Client: Which surface of the target does this minibinder cover?

Consultant: The target is a lumazine-binding protein, and the binder covers its N-terminal helix, a neighbouring strand and the loops at either end of that strand. All structures and changes in binding here are computed, not measured.

Client: Here is the target: MSTETNQDHVLLLKVWEDYCDGIYSGDVGKLERIFHPASSMFFNRDKSIVVVPISEYFSIVANREAPAASGAARREKLISLSVPSPDNAVLTATILIAGKSYTDQLALIKENDRWLIVAKTYHLDSVAEA

And the 79-residue starting binder: SKPWQGYTFTLNPDGKGVSVQKHGEPDPNETEEEKEQDKTFIALVSLYMIRQNKRDEEEDAEEEDEEILAKLEAFVASQ

Modelled complex:
């Protein structure tokens, strides 16, 4: 096992931590550093795929009250981290934040010694009653 | 040249263990020390995933916060 290979797994875990913290705190700068600018989020609504370019997501994050501002509950669970090749990884997780539970899948590609999220797919699993 | 030796870590359904798959062909030049370092690395990543999955009971009596990711970083940097 090479040190470089182990470093890649650590870098990916740090991306995961930044992803979780960026969403919770509404930190667009942190999110911008870990998402590729051409990336999009994809989810199903009423049997159709909705596509949200990442720049639109950053706008949404910037214009909403961050979950941290109201002390919303959060729980993050890393289900799977898969690194089958030197420059490709997939991360599967569940996130409970502000009363909503999501299953996320993040596809990542390594560029210039940095791992960037190039695509996110997700499903809203549940919403707690208001 | 070294073959790629990345992993897939998957949290078991009960949340108390992690299944690990090593990708790629075995490295014919891997030393016994490298094998032991690999086992330690796998154990630390697995522990990170299990601890993060743990239902948040921080109000339990335990004051000790361990940042397993920081231990992983230090371990890898020392190799």

The first candidate is His23Ile, in the binder's second strand, where histidine rests against target Pro84. Does it improve or worsen binding?

Consultant: Neither; the prediction is neutral, so the start remains the running best. Isoleucine meets the same proline, which apparently accepts either side chain.

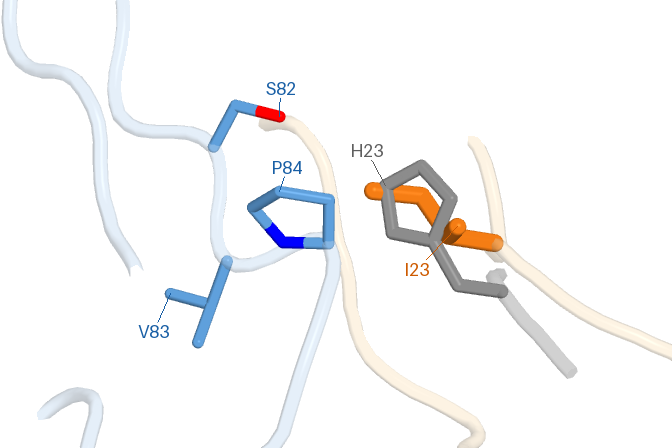
His23Ile beside target Ser82, Val83 and Pro84, with the old side chain gray, the new one orange and target residues blue. Each close-up shows one of several predicted models, with close polar atoms joined by dashes; some don't hold up in repeat predictions, and the text doesn't count them.

Client: Met49Arg changes a first-helix contact with target Leu78, and Glu73Asp a second-helix contact with target Val10 and Lys14. Does the pair give the target a stronger partner?

Consultant: No, a far weaker one is predicted. Arg49 hydrogen-bonds to the target backbone at Leu78 and Ile79, while Asp73 keeps the salt bridge to Lys14 but loses the packing. Burying a charge and shortening a side chain may both cost something.

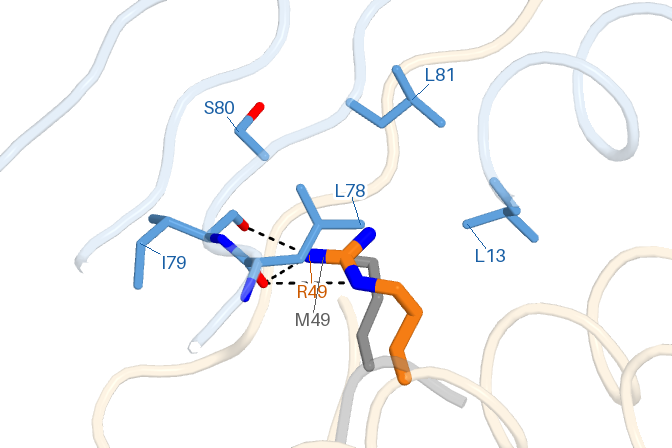
Met49Arg with target Leu13 and Leu78 through Leu81.

Client: Binder Phe9, in the first strand, lies against target His9, and Lys22, in the second, grazes target Met1. Would Phe9Trp with Lys22Tyr bind better or worse than the running best?

Consultant: Worse, as modelled. Trp9 keeps the old contacts, Tyr22 finds no lasting partner, and binder Tyr7 loses hold of His9. The larger ring may crowd its neighbour, though neither swap is isolated.

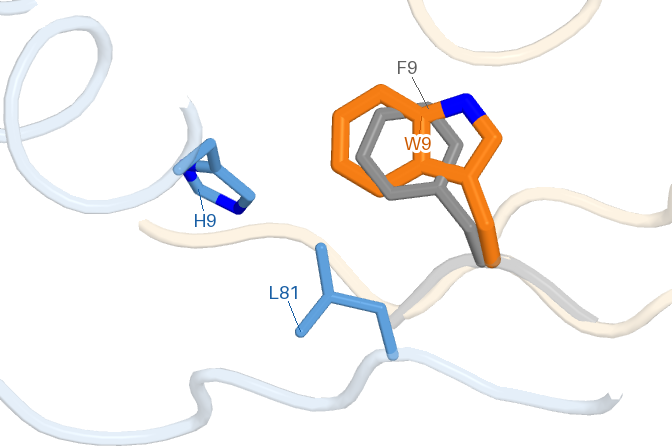
Phe9Trp with target His9 and Leu81.

Client: First-strand Gly6 skims target Thr5, His9 and Val83. First-helix Tyr48 covers target Leu13, Trp16 and Glu17, hydrogen-bonding to the last. Do Gly6Ala and Tyr48Arg improve or worsen binding?

Consultant: They worsen predicted binding. Ala6 reaches target Pro84, but Arg48 retains only Leu13 and forms no salt bridge to Glu17. That patch probably suits a broad aromatic ring better than a flexible charge.

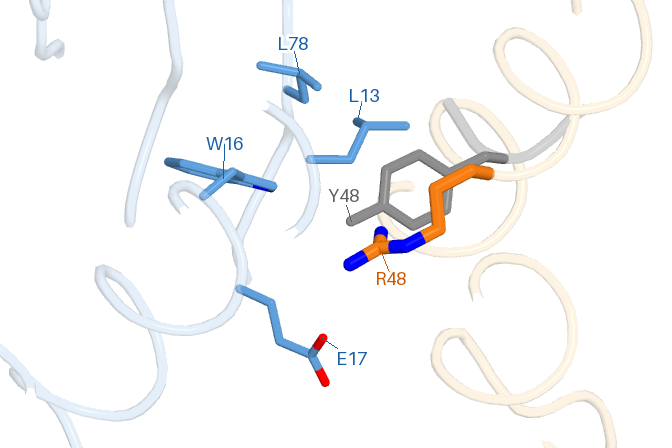
Tyr48Arg with target Leu13, Trp16, Glu17 and Leu78.

Client: Glu30Asp shortens a binder loop residue that brushes target Met1. Does it make a stronger partner?

Consultant: No, an equivalent one is expected. Aspartate keeps the charge and the same faint contact, so presumably little is at stake.

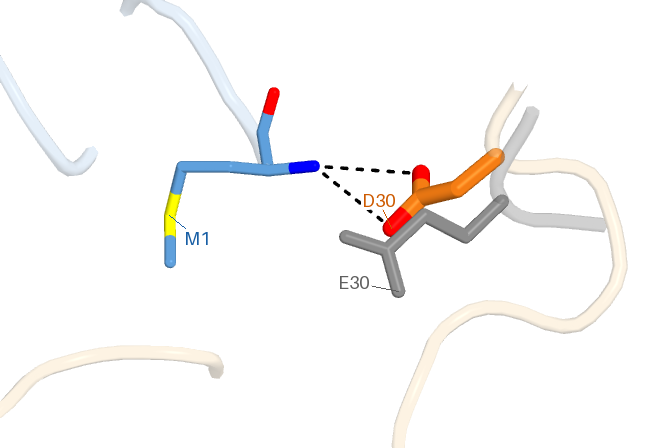
Glu30Asp with target Met1.

Client: Gln5His alters a binder loop contact with target Met1, and Met49Arg again replaces the methionine on target Leu78. Would this candidate bind better or worse?

Consultant: Worse than the running best, by prediction. His5 contacts target Ser2 and Thr5. Arg49 repeats its backbone bonds, while binder Tyr48 loses packing against Trp16 and Glu17. Both Arg49 candidates disturb that tyrosine, which casts suspicion on arginine without isolating it.

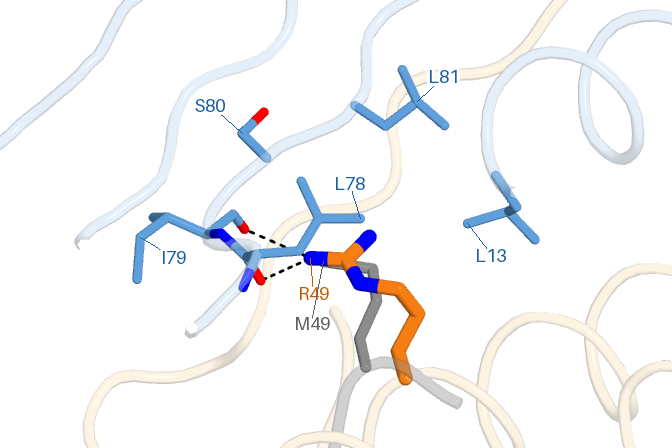
Met49Arg near target Leu13, Leu78 and Ile79.

Client: Binder Tyr7, in the first strand, leans on target His9 and bonds through its backbone to His9 and Val83. Does Tyr7Phe improve or worsen binding?

Consultant: Neither; it looks neutral in the model. Phenylalanine preserves all those contacts, suggesting the hydroxyl is dispensable.

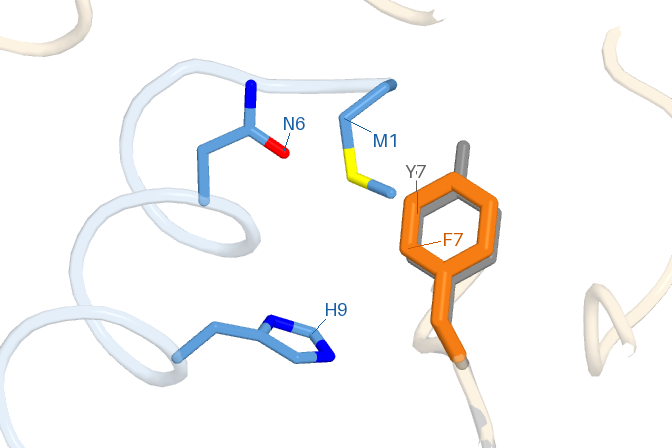
Tyr7Phe with target Met1, Asn6 and His9.

Client: Pro26Ile changes a loop residue with no stable target contact, and Asn53Ala a first-helix residue that touches and hydrogen-bonds to target Lys77. Is this a stronger partner?

Consultant: Yes, it is predicted to be stronger, and becomes the running best. Ala53 still touches Lys77 without the hydrogen bond, and Ile26 stays off the target. The contacts don't explain the gain. Alanine may favor the helix, but either swap could be responsible.

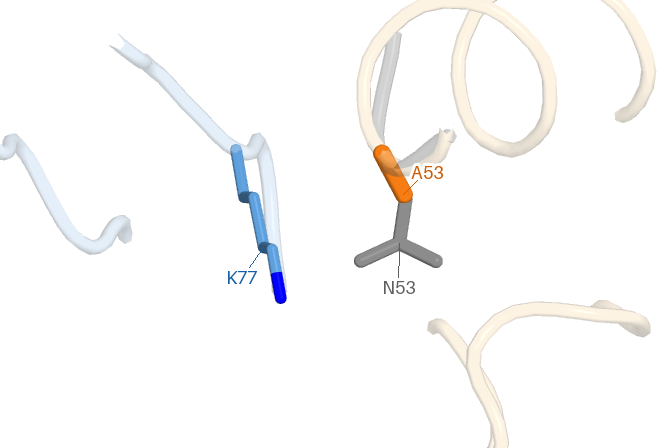
Asn53Ala with target Lys77.

Client: Binder Asp56, in a loop, sits against target Arg75 and forms a salt bridge with it. Would Asp56Gly bind better or worse?

Consultant: Better, as computed, so it carries forward. Gly56 hardly meets Arg75, but binder Glu57 takes over the packing and salt bridge, and binder Glu62 no longer lies near the like charge of target Asp21. Glycine's flexibility probably lets the loop settle differently.

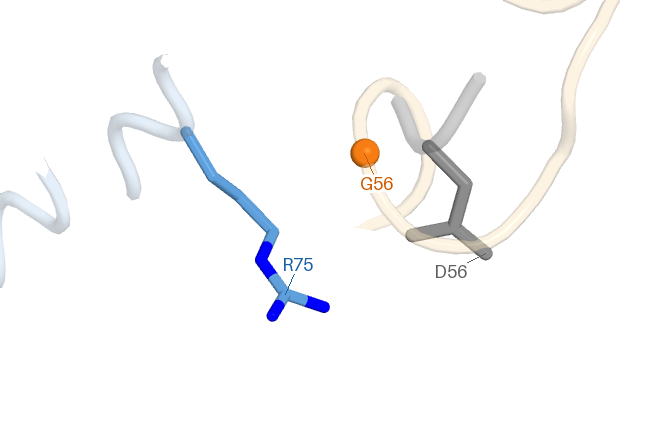
Asp56Gly with target Arg75.

Client: First-helix Gln52 touches target Trp16 and Glu76, and hydrogen-bonds to Trp16 and the Leu78 backbone. Does Gln52Asn improve or worsen binding?

Consultant: Neither, by prediction, so glutamine stays. Asparagine keeps both bonds but loses the packing, while binder Arg55 gains a salt bridge to target Glu17. These changes may offset each other.

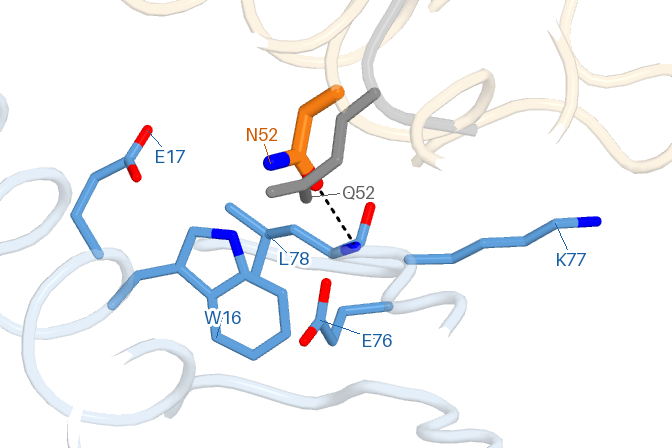
Gln52Asn with target Trp16, Glu17, Glu76, Lys77 and Leu78.

Client: Ala53Met enlarges the first-helix residue resting on target Lys77. Does that give the target a stronger partner?

Consultant: No, a weaker one in the model. Methionine reaches nothing new, binder Glu57 loses a salt bridge to Lys77, and binder Arg55 approaches the like charge of target Arg74. The added bulk may displace the adjoining loop.

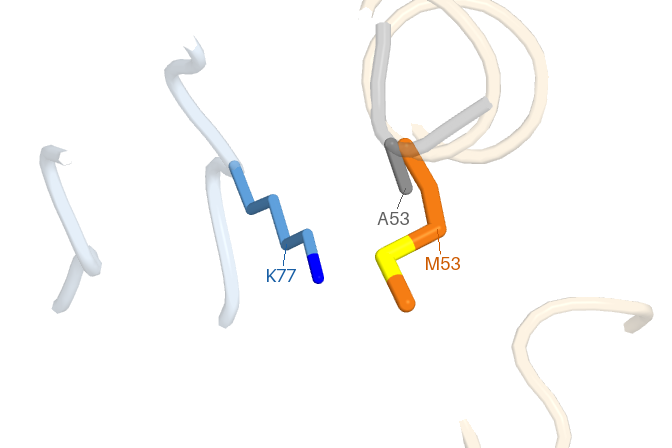
Ala53Met with target Lys77.

Client: First-helix Asp38 lies against target Met1. Would Asp38Val bind better or worse?

Consultant: Predicted binding is about the same, and the swap isn't kept. Valine also meets Met1, so a more hydrophobic contact with the target's terminus seems to offer little.

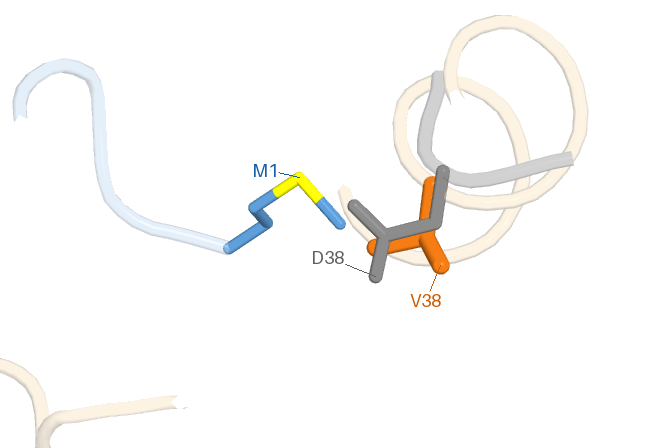
Asp38Val with target Met1.

Client: First-helix Phe41 covers target Met1, Asn6 and His9, while loop residue Gly56 just grazes target Arg75. Do Phe41Met and Gly56Arg improve or worsen binding?

Consultant: They are expected to worsen it. Met41 keeps Asn6 and His9 but drops Met1. Arg56 makes no lasting contact, and binder Glu57 loses its salt bridges to target Arg75 and Lys77. Arginine probably suits this positive patch poorly, though losing the ring may also matter.

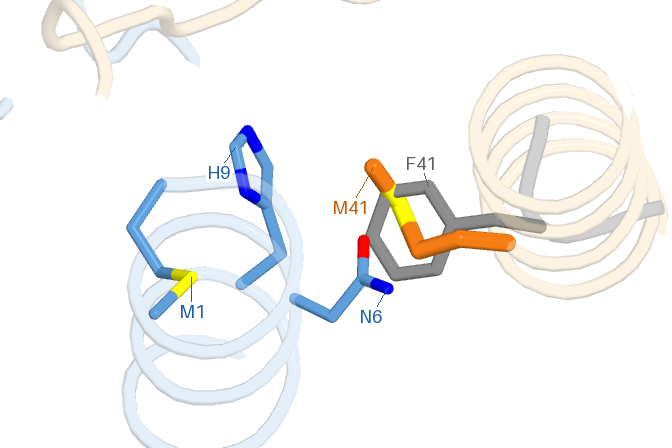
Phe41Met with target Met1, Asn6 and His9.

Client: Tyr7Ala and Phe9Leu replace both first-strand rings on target His9, with Tyr7 also touching target Met1. Is that a stronger partner?

Consultant: No, an equivalent one is predicted, so the rings stay. Both positions stop packing against His9, but their backbone bonds to target Ser80, Leu81 and Val83 persist. This stretch likely depends more on strand pairing, and a new contact between binder Phe41 and target Val10 may compensate.

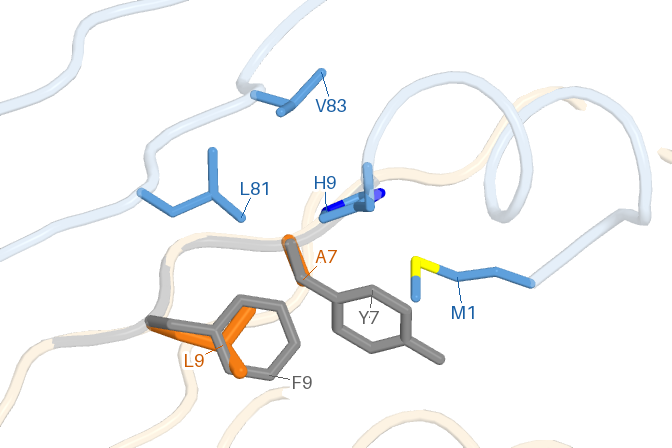
Tyr7Ala and Phe9Leu with target Met1, His9, Leu81 and Val83.

Client: Loop residue Gln5 now only skims target Met1 and Thr5, and first-helix Asp38 rests on Met1. Would Gln5Phe with Asp38Asn bind better or worse?

Consultant: About the same, as modelled, and neither is kept. Phe5 contacts target Ser2 and Thr5, and Asn38 hydrogen-bonds to target Ser2 and Asn6. Perhaps these contacts barely repay the cost of displacing water.

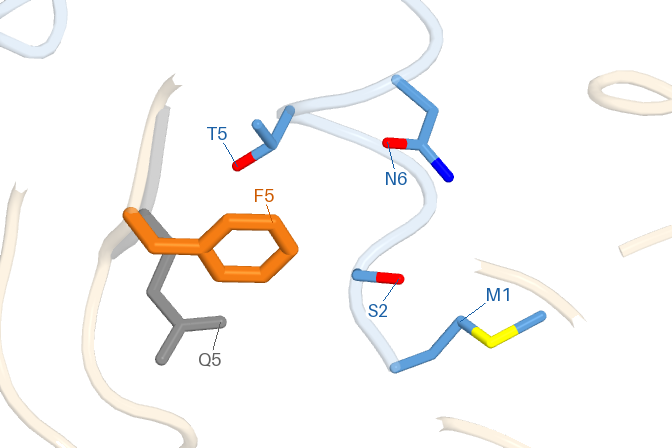
Gln5Phe with target Met1, Ser2, Thr5 and Asn6.

Client: Binder Asp65 and Glu66, in the second helix, both lie near target Glu17. Do Asp65Thr and Glu66Leu improve or worsen binding?

Consultant: They improve predicted binding, and both join the running best. The uncharged replacements only brush Glu17, which forms a salt bridge with binder Arg55, while binder Gln52 shifts from target Trp16 toward Lys77 and Leu78. That bridge also appears in neutral candidates, so relief of charge repulsion is the likelier reason, though neither swap can take sole credit.

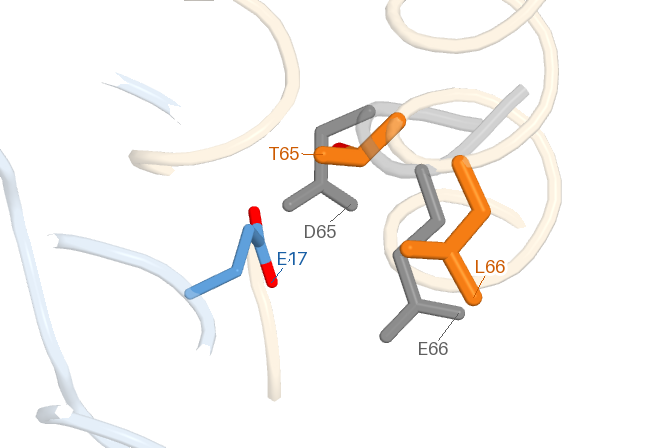
Asp65Thr and Glu66Leu with target Glu17.

Client: Phe9Trp enlarges the strand's ring on target His9, and Arg55Glu reverses the loop charge paired with target Glu17. Does this make a stronger partner?

Consultant: No, the prediction is a weaker one. Glu55 sits near the negative target residues Glu17 and Glu76. Trp9 keeps its contacts, but binder Tyr7 again loses packing against His9. Repulsion and crowding could both contribute.

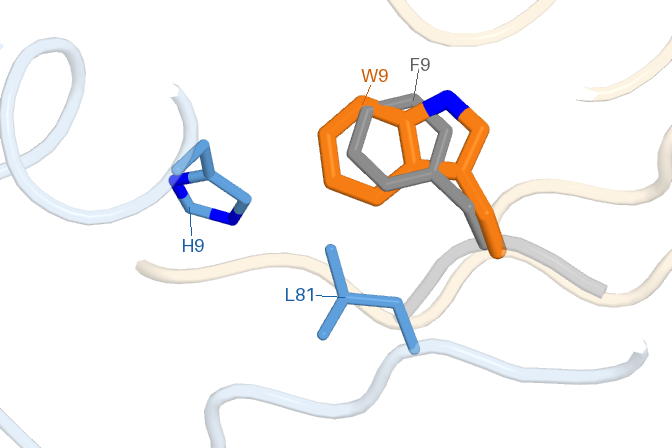
Phe9Trp beside target His9 and Leu81.

Client: Which design ranks best overall?

Consultant: The one carrying Pro26Ile, Asn53Ala, Asp56Gly, Asp65Thr and Glu66Leu. It is predicted to bind far better than the start, with a confidently modelled interface.

Its sequence is: SKPWQGYTFTLNPDGKGVSVQKHGEIDPNETEEEKEQDKTFIALVSLYMIRQAKRGEEEDAEEETLEILAKLEAFVASQ

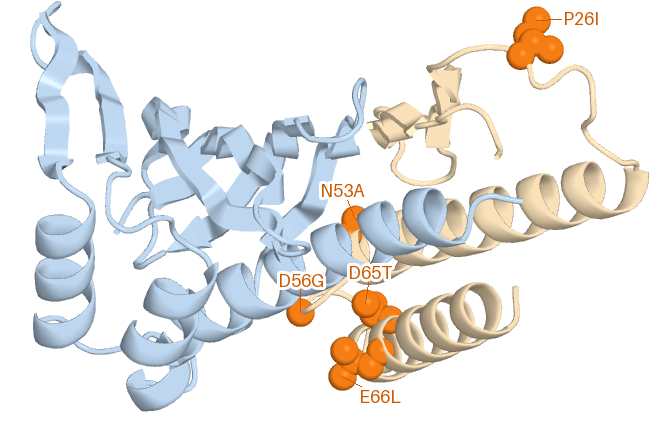
The final complex, with the target pale blue, the binder pale orange and side chains that differ from the start as orange spheres.

Client: What does this target want from a binder?

Consultant: The predictions favor a strand whose backbone at binder positions 7, 9 and 11 pairs with target Val83, Leu81 and Ile79, with smaller side chains tolerated at 7 and 9. Around it, they favor aromatic and hydrophobic packing: binder Tyr48 on target Leu13, Trp16 and Glu17, Met49 on target Leu78, and Phe41 on target Asn6 and His9. Binder Trp4 covers target Val83 through Pro86, although no swap tests it, and binder Glu73 reaches both Val10 and Lys14 on the target helix.

They also favor a small residue at binder position 53 and glycine at 56, with Glu57 facing target Arg75 and Lys77. Near target Glu17, the preferred pattern is a positive side chain at binder position 55 and uncharged ones at 65 and 66.

Avoid bulk at 53 and acidic side chains near target Glu17. Arginine at 48, 49 or 56 and tryptophan at 9 also look unfavorable in the predictions, though each appears only alongside another swap.